# Mutations in a minibinder against a bacterial nucleotidyltransferase

Target, a bacterial nucleotidyltransferase: MTLLAAHLPISEQTLAQLCRRYPVRKLASFGSVLRQDFRPDSDVDVLVEFEPGHVPGLAFFAIQEELARLLGREVELHTPKFLSSYFRDQVLAEAAVQYEQG

Starting binder: SIYNMTFKEQFKLMVKMLATLIKRLKMAFKKPKADKKEVMKLENIVEQIKVGLDEIENNYKAGASEKELKKKSIELIKVMRKYERKILKILNAN

Computed backbone of the complex, before any changes:
């Protein structure tokens, strides 16, 4: 069971279909969605990895919007490259993987 | 409205909007009380906008239709408007 599904109504199949379309190599959640202090109006922090050397541009924003529609709240999409080195290790350690290419 | 503009007009607008975003992001980095984590997130967003603009330009060079180019441009303009509002909130906070 994915930790994202514990708080929000999204199936693994729906998430996998989204990730394959763009494509996303790995998707994880972190932050308040993994904790008991998650509120109905909280943004959802999502970490995505794209294929090496792929810089998605428009796809980055399309994924963020589509996830927001599916989850019913605003999504903040992040990539590992642009996480602050100060928070990077903490985020990667706490992140719950929701989808990964085989 | 942006929907009535030609692609060439939309592209010129996007270049101008990007220049404004970059200028405002630099101002946010200089603001002493600004949340540096939030400003760094916006730096990533502006980088993705740059990539999106390059993507649209490359599609134009590859012979994409006016209709397709305008669709992508309108999507990016909406993104740029959203993040301009977010940067202004940071600049106008206390």
């Amino acid at each position: 069971m994915t930790l994202l599904a514990a708080h929000l109504p999204i199936s693994e199949q729906t998430l996998a279909q989204l990730c394959r379309r763009y494509p996303v190599r790995k998707l994880a959640s972190f932050g308040s969605v993994l904790r008991q202090d998650f509120r109905p109006d909280s943004d959802v922090d999502v970490l995505v990895e794209f294929e090496p050397g792929h810089v998605p541009g428009l796809a980055f924003f399309a994924i963020q919007e589509e996830l927001a529609r599916l989850l019913g709240r605003e999504v903040e999409l992040h990539t590992p490259k642009f996480l602050s080195s100060y928070f990077r290790d903490q985020v990667l350690a706490e992140a719950a993987v929701q989808y990964e290419q085989g | 409205s942006i929907y009535n503009m030609t692609f060439k007009e939309q592209f010129k607008l996007m270049v101008k909007m990007l220049a404004t975003l970059i200028k405002r992001l630099k101002m946010a980095f200089k603001k002493p009380k600004a949340d540096k984590k939030e400003v760094m997130k916006l730096e990533n967003i502006v980088e993705q906008i740059k990539v999106g603009l390059d993507e649209i330009e490359n599609n134009y060079k590859a012979g994409a239709s006016e209709k397709e180019l305008k669709k992508k441009s309108i999507e990016l303009i909406k993104v740029m408007r959203k993040y301009e509002r977010k940067i202004l909130k940071i600049l106008n906070a206390n």

All structures and binding effects described here are predicted by computation, not measured in a laboratory.

## Val79Phe

Problem: What does a larger, aromatic side chain do at this position in the binder's third helix?

Solution: The mutation is predicted to be neutral and is not kept. Like valine, phenylalanine touches target Phe61, and it also reaches target Glu65. Gains and losses elsewhere, including a lost salt bridge from binder Lys86 to target Glu74, may cancel out.

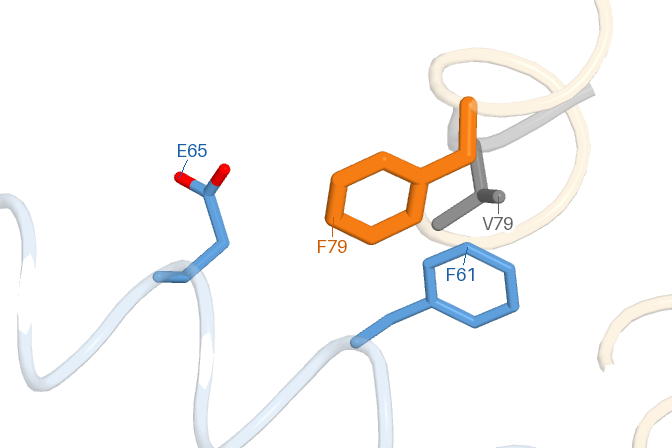
Val79Phe, with the old side chain gray, the new one orange, and target Phe61 and Glu65 blue. Dashes in these pictures mark polar contacts in a single prediction; some don't hold up in repeat predictions, and the text doesn't count them.

## Val51His/Gly52Trp

Problem: How does the binder's second helix respond when neighboring small residues become rings?

Solution: Predicted affinity decreases. In the parent sequence, Val51 rests against target Val55 and Gly57, while Gly52 grazes target Gly57 and Leu58. The candidate cannot be placed reliably on the target. Crowding is plausible, but either mutation could be responsible.

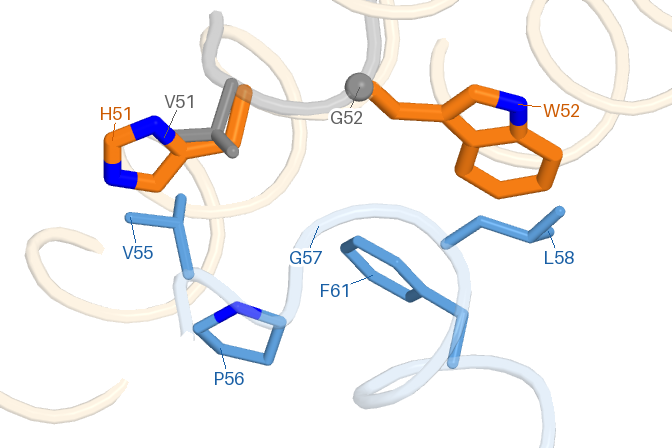
Val51His/Gly52Trp near target Val55, Gly57 and Leu58.

## Glu38Gly

Problem: What follows from removing an acidic side chain from the second helix?

Solution: Predicted affinity is essentially unchanged, so Glu38 stays. It lies near the similarly charged target Glu76, whereas glycine makes no lasting contact. The repulsion may be minor, or its relief may be offset by glycine's poor helix propensity.

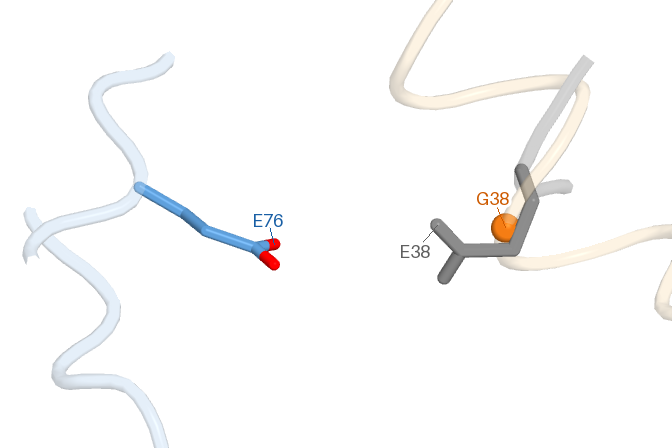
Glu38Gly beside target Glu76.

## Asn44Val/Ile49Gln

Problem: What if one second-helix position turns nonpolar while another turns polar?

Solution: The calculation disfavors the pair. Binder Asn44 originally meets target Phe82, and Ile49 meets target Phe61, but the candidate's binding geometry is uncertain. Glutamine may suit an aromatic neighbor less well than isoleucine does, although its effect is not isolated.

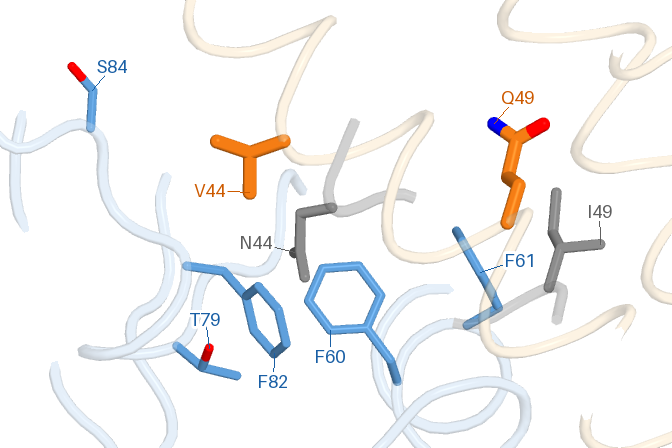
Asn44Val/Ile49Gln with target Phe60, Phe61 and Phe82.

## Lys82Arg

Problem: Does the choice of basic residue matter here in the third helix?

Solution: The exchange is predicted to be neutral, and lysine remains. Both side chains form a salt bridge with target Glu74, which suggests that either shape can deliver the charge.

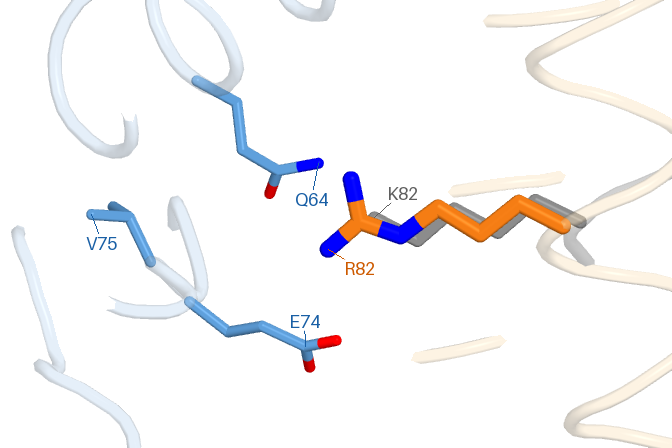
Lys82Arg with target Gln64, Glu74 and Val75.

## Glu55Arg

Problem: How does a charge reversal at this second-helix position fare?

Solution: Predicted affinity decreases sharply. Binder Glu55 lies against target Leu58 and hydrogen-bonds to its backbone, while the arginine candidate yields no dependable complex. A carboxylate can accept hydrogen bonds from backbone amides and arginine's side chain cannot, so an anchor is probably lost.

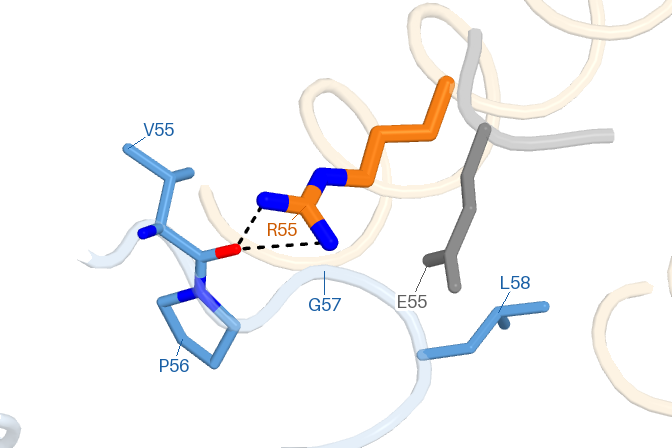
Glu55Arg near target Pro56, Gly57 and Leu58.

## Glu47Trp

Problem: What happens when tryptophan replaces another glutamate in the same helix?

Solution: The candidate is predicted to bind more tightly and becomes the parent sequence. Trp47 keeps glutamate's contact with target Phe82 and extends to target Val55. Binder Glu43 and Gln48 also gain contacts with target Phe82 and Pro56, respectively. The broad indole ring likely covers this nonpolar surface better than a charged group does.

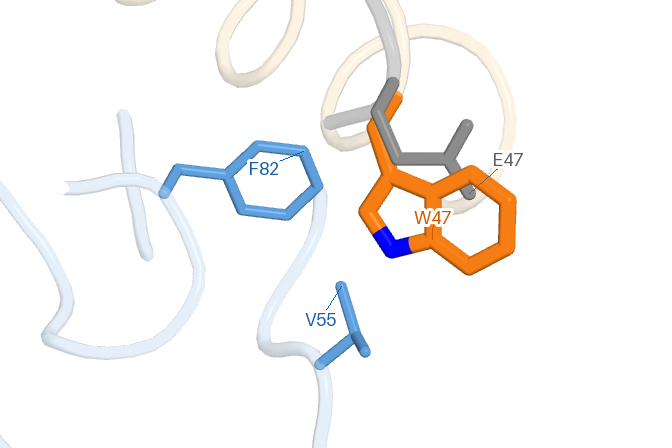
Glu47Trp with target Val55 and Phe82.

## Glu43Trp

Problem: What does the same substitution do one helical turn earlier?

Solution: It is predicted to be deleterious and is dropped. Binder Glu43 leans against target Phe82, which tryptophan only brushes. A large ring apparently needs a position from which it can lie against the target.

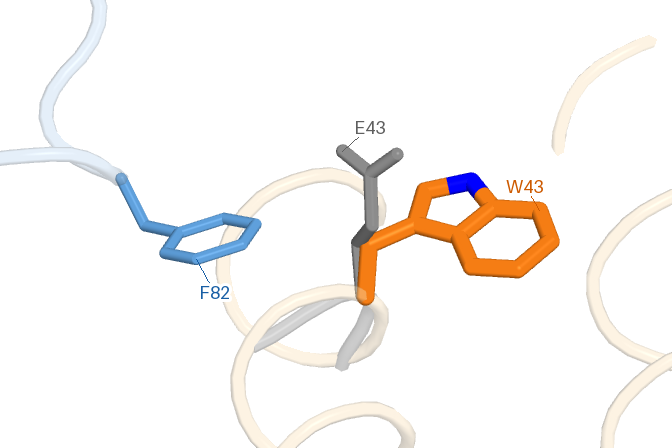
Glu43Trp beside target Phe82.

## Asn44Ser

Problem: How does a shorter polar side chain perform at binder position 44?

Solution: Predicted affinity increases greatly, and Ser44 is carried forward. Serine preserves asparagine's contact with target Phe82 and adds a hydrogen bond to target His78. Binder Met40 now reaches target Phe87, and Lys41 reaches target Phe30 and Asp45. Some contacts disappear, including those of binder Glu43 with target Phe82 and Trp47 with target Val55. The compact hydroxyl side chain may let the helix settle into a better position.

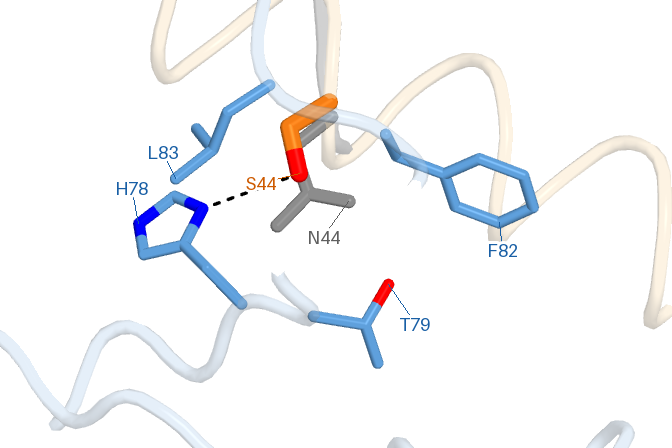
Asn44Ser, with the old binder overlaid on the new pose, near target His78 and Phe82.

## Met40Trp

Problem: What comes of exchanging a flexible second-helix methionine for a rigid ring?

Solution: The calculation shows no clear preference, so Met40 stays. Tryptophan retains methionine's contact with target Phe87 and adds target Ser84, but touching this small polar residue seems to bring little net benefit.

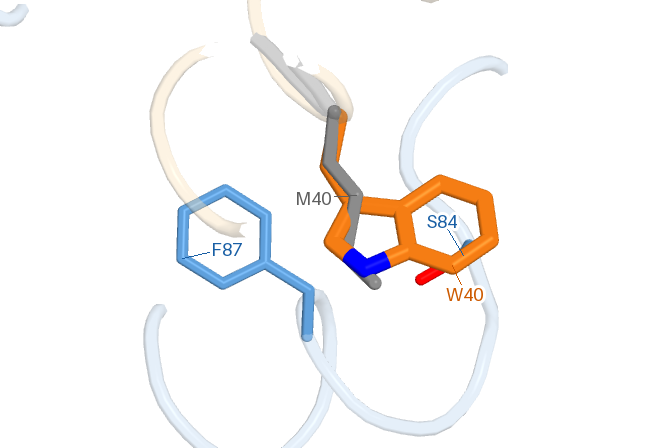
Met40Trp with target Ser84 and Phe87.

## Lys37Arg/Glu75Phe

Problem: How does an arginine in the second helix combine with a phenylalanine in the third?

Solution: The pair is favored by the calculation, and both mutations enter the parent sequence. Arg37 touches target Phe87, as lysine does, and adds a salt bridge to target Glu94. Where binder Glu75 scarcely reaches target Leu58, Phe75 nestles against target Leu58, Phe61 and Glu65. Charge pairing and nonpolar burial could each help, and this candidate cannot separate them.

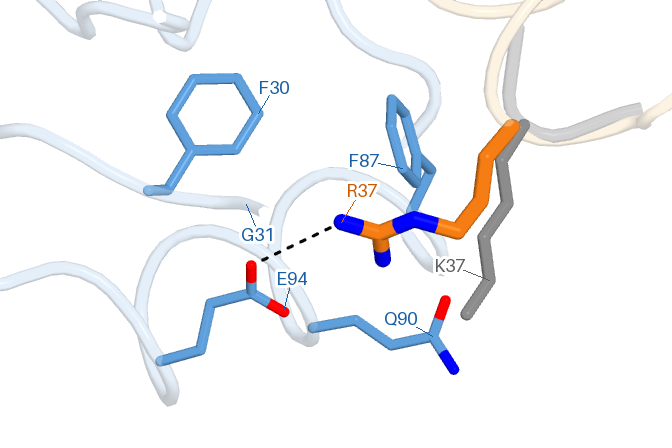
Lys37Arg with target Phe87, Gln90 and Glu94.

## Glu55Ile

Problem: What does a branched hydrocarbon do at binder position 55?

Solution: This candidate is predicted to bind more weakly. In the current parent sequence, Glu55 contacts target Gly57 and Leu58 and hydrogen-bonds to their backbone. Isoleucine merely skims target Val55 and Gly57. Binder Gln48 also trades its hydrogen bond to the target's Pro56 backbone for one to Thr79. Like the arginine result, this points to a need for a hydrogen-bond acceptor at position 55.

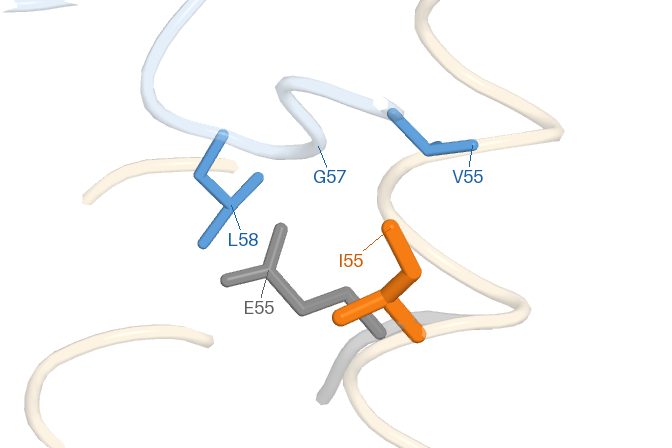
Glu55Ile near target Val55, Gly57 and Leu58.

## Met40Trp alongside Arg37 and Phe75

Problem: How does tryptophan at position 40 fare in the updated parent sequence?

Solution: It is again predicted to be neutral and is not adopted. Both side chains meet target Phe87, and this time tryptophan adds target Tyr86. Extra contact need not raise predicted affinity.

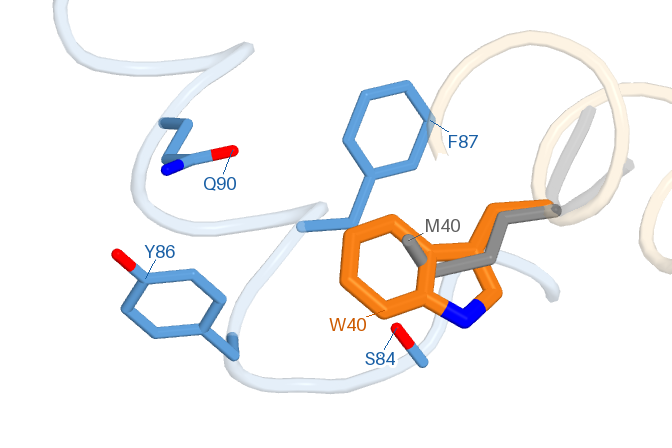
Met40Trp with target Ser84, Tyr86 and Phe87.

## Ile45Val

Problem: What is the effect of trimming one carbon from this second-helix residue?

Solution: Predicted affinity holds about level, and Ile45 remains. Isoleucine touches target Phe61, Glu76 and His78. Valine gives up only His78, suggesting that this particular contact is dispensable.

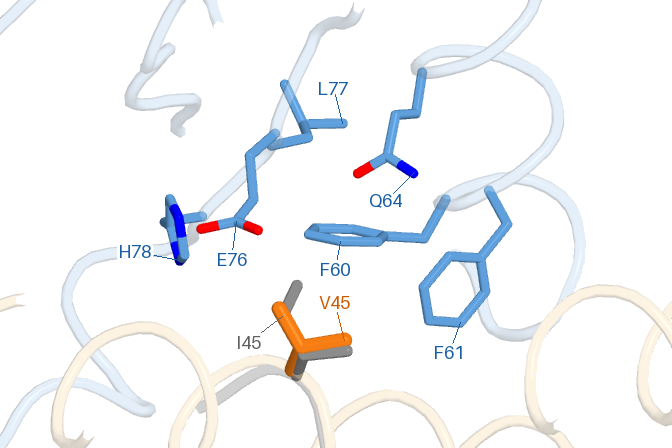
Ile45Val with target Phe61, Glu76 and His78.

## Ile45Arg/Tyr83Trp

Problem: What if position 45 gains a charge while a third-helix ring grows?

Solution: The calculation strongly disfavors the combination. Arg45 forms a salt bridge with target Glu76 and still touches His78, but loses isoleucine's contact with target Phe61. Trp83 lacks tyrosine's hydrogen bond to target Gln64 and makes only glancing contact. The new salt bridge seems unable to offset these losses, though neither mutation can be blamed individually.

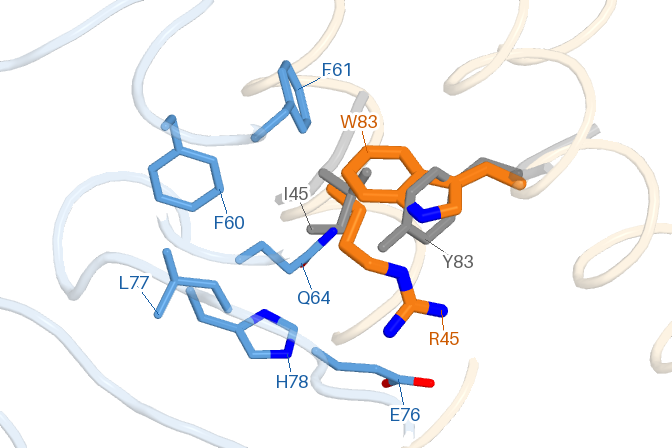
Ile45Arg/Tyr83Trp with target Phe61, Gln64, Glu76 and His78.

## Lys41His

Problem: How does an imidazole ring compare with this second-helix lysine?

Solution: The mutation is predicted to be strongly deleterious. Binder Lys41 runs along target Phe30, His78 and Phe87 and forms a salt bridge with target Asp45. Histidine instead touches target Glu76 and His78 and hydrogen-bonds to the target's Leu77 backbone, while binder Ser44 loses its bond to His78. Shorter and mostly uncharged, histidine probably cannot replace lysine's reach and charge.

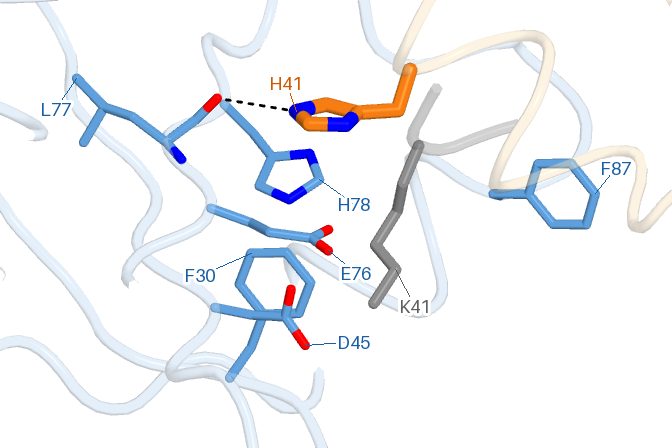
Lys41His with target Asp45, Glu76, Leu77 and His78.

## Lys41Ala

Problem: What happens when the same side chain becomes a methyl group?

Solution: The candidate is predicted to bind much more weakly, so Lys41 stays. Alanine maintains none of lysine's contacts, and the hydrogen bond from binder Ser44 to target His78 again disappears. Since both a ring and a small residue fare poorly, the likely cause is the loss of lysine's own interactions.

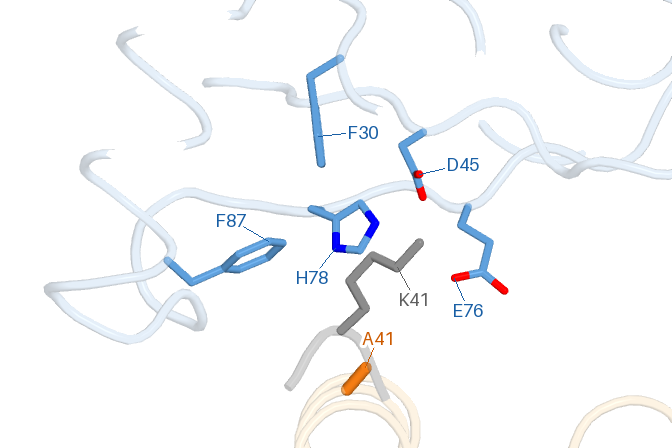
Lys41Ala with target Phe30, Asp45, His78 and Phe87.

## What the predictions favor

The best design carries Lys37Arg/Asn44Ser/Glu47Trp/Glu75Phe and is predicted to bind far more tightly than the starting binder.

Final sequence: SIYNMTFKEQFKLMVKMLATLIKRLKMAFKKPKADKREVMKLESIVWQIKVGLDEIENNYKAGASEKELKKKSIFLIKVMRKYERKILKILNAN

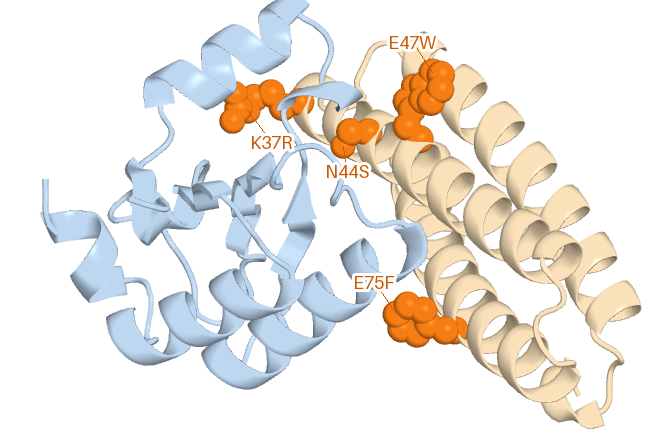
The final complex, with the target pale blue, the binder pale orange, and side chains that differ from the start as orange spheres.

The predictions favor well-placed polar anchors on the binder's second helix: a long cation at 41 for target Asp45, a small hydroxyl at 44 for target His78, and a carboxylate at 55 for the target backbone at Gly57 and Leu58.

Around these, they favor nonpolar cover, with tryptophan at binder position 47 against target Phe82 and isoleucine or valine at 45 against target Phe61. Binder Arg37 and Phe75 are favored as a pair. In the model, binder Ile49 and Val79 also meet target Phe61, Tyr83 bonds to target Gln64, and Lys82 and Lys86 pair with target Glu74.

The calculations argue against the tested replacements of binder Lys41 and Glu55, tryptophan at 43, and joint enlargement of 51 and 52. They also disfavor the paired mutations that put polar residues at 45 or 49, facing target Phe61. Larger rings at binder positions 40 and 79 are tolerated but bring no predicted gain.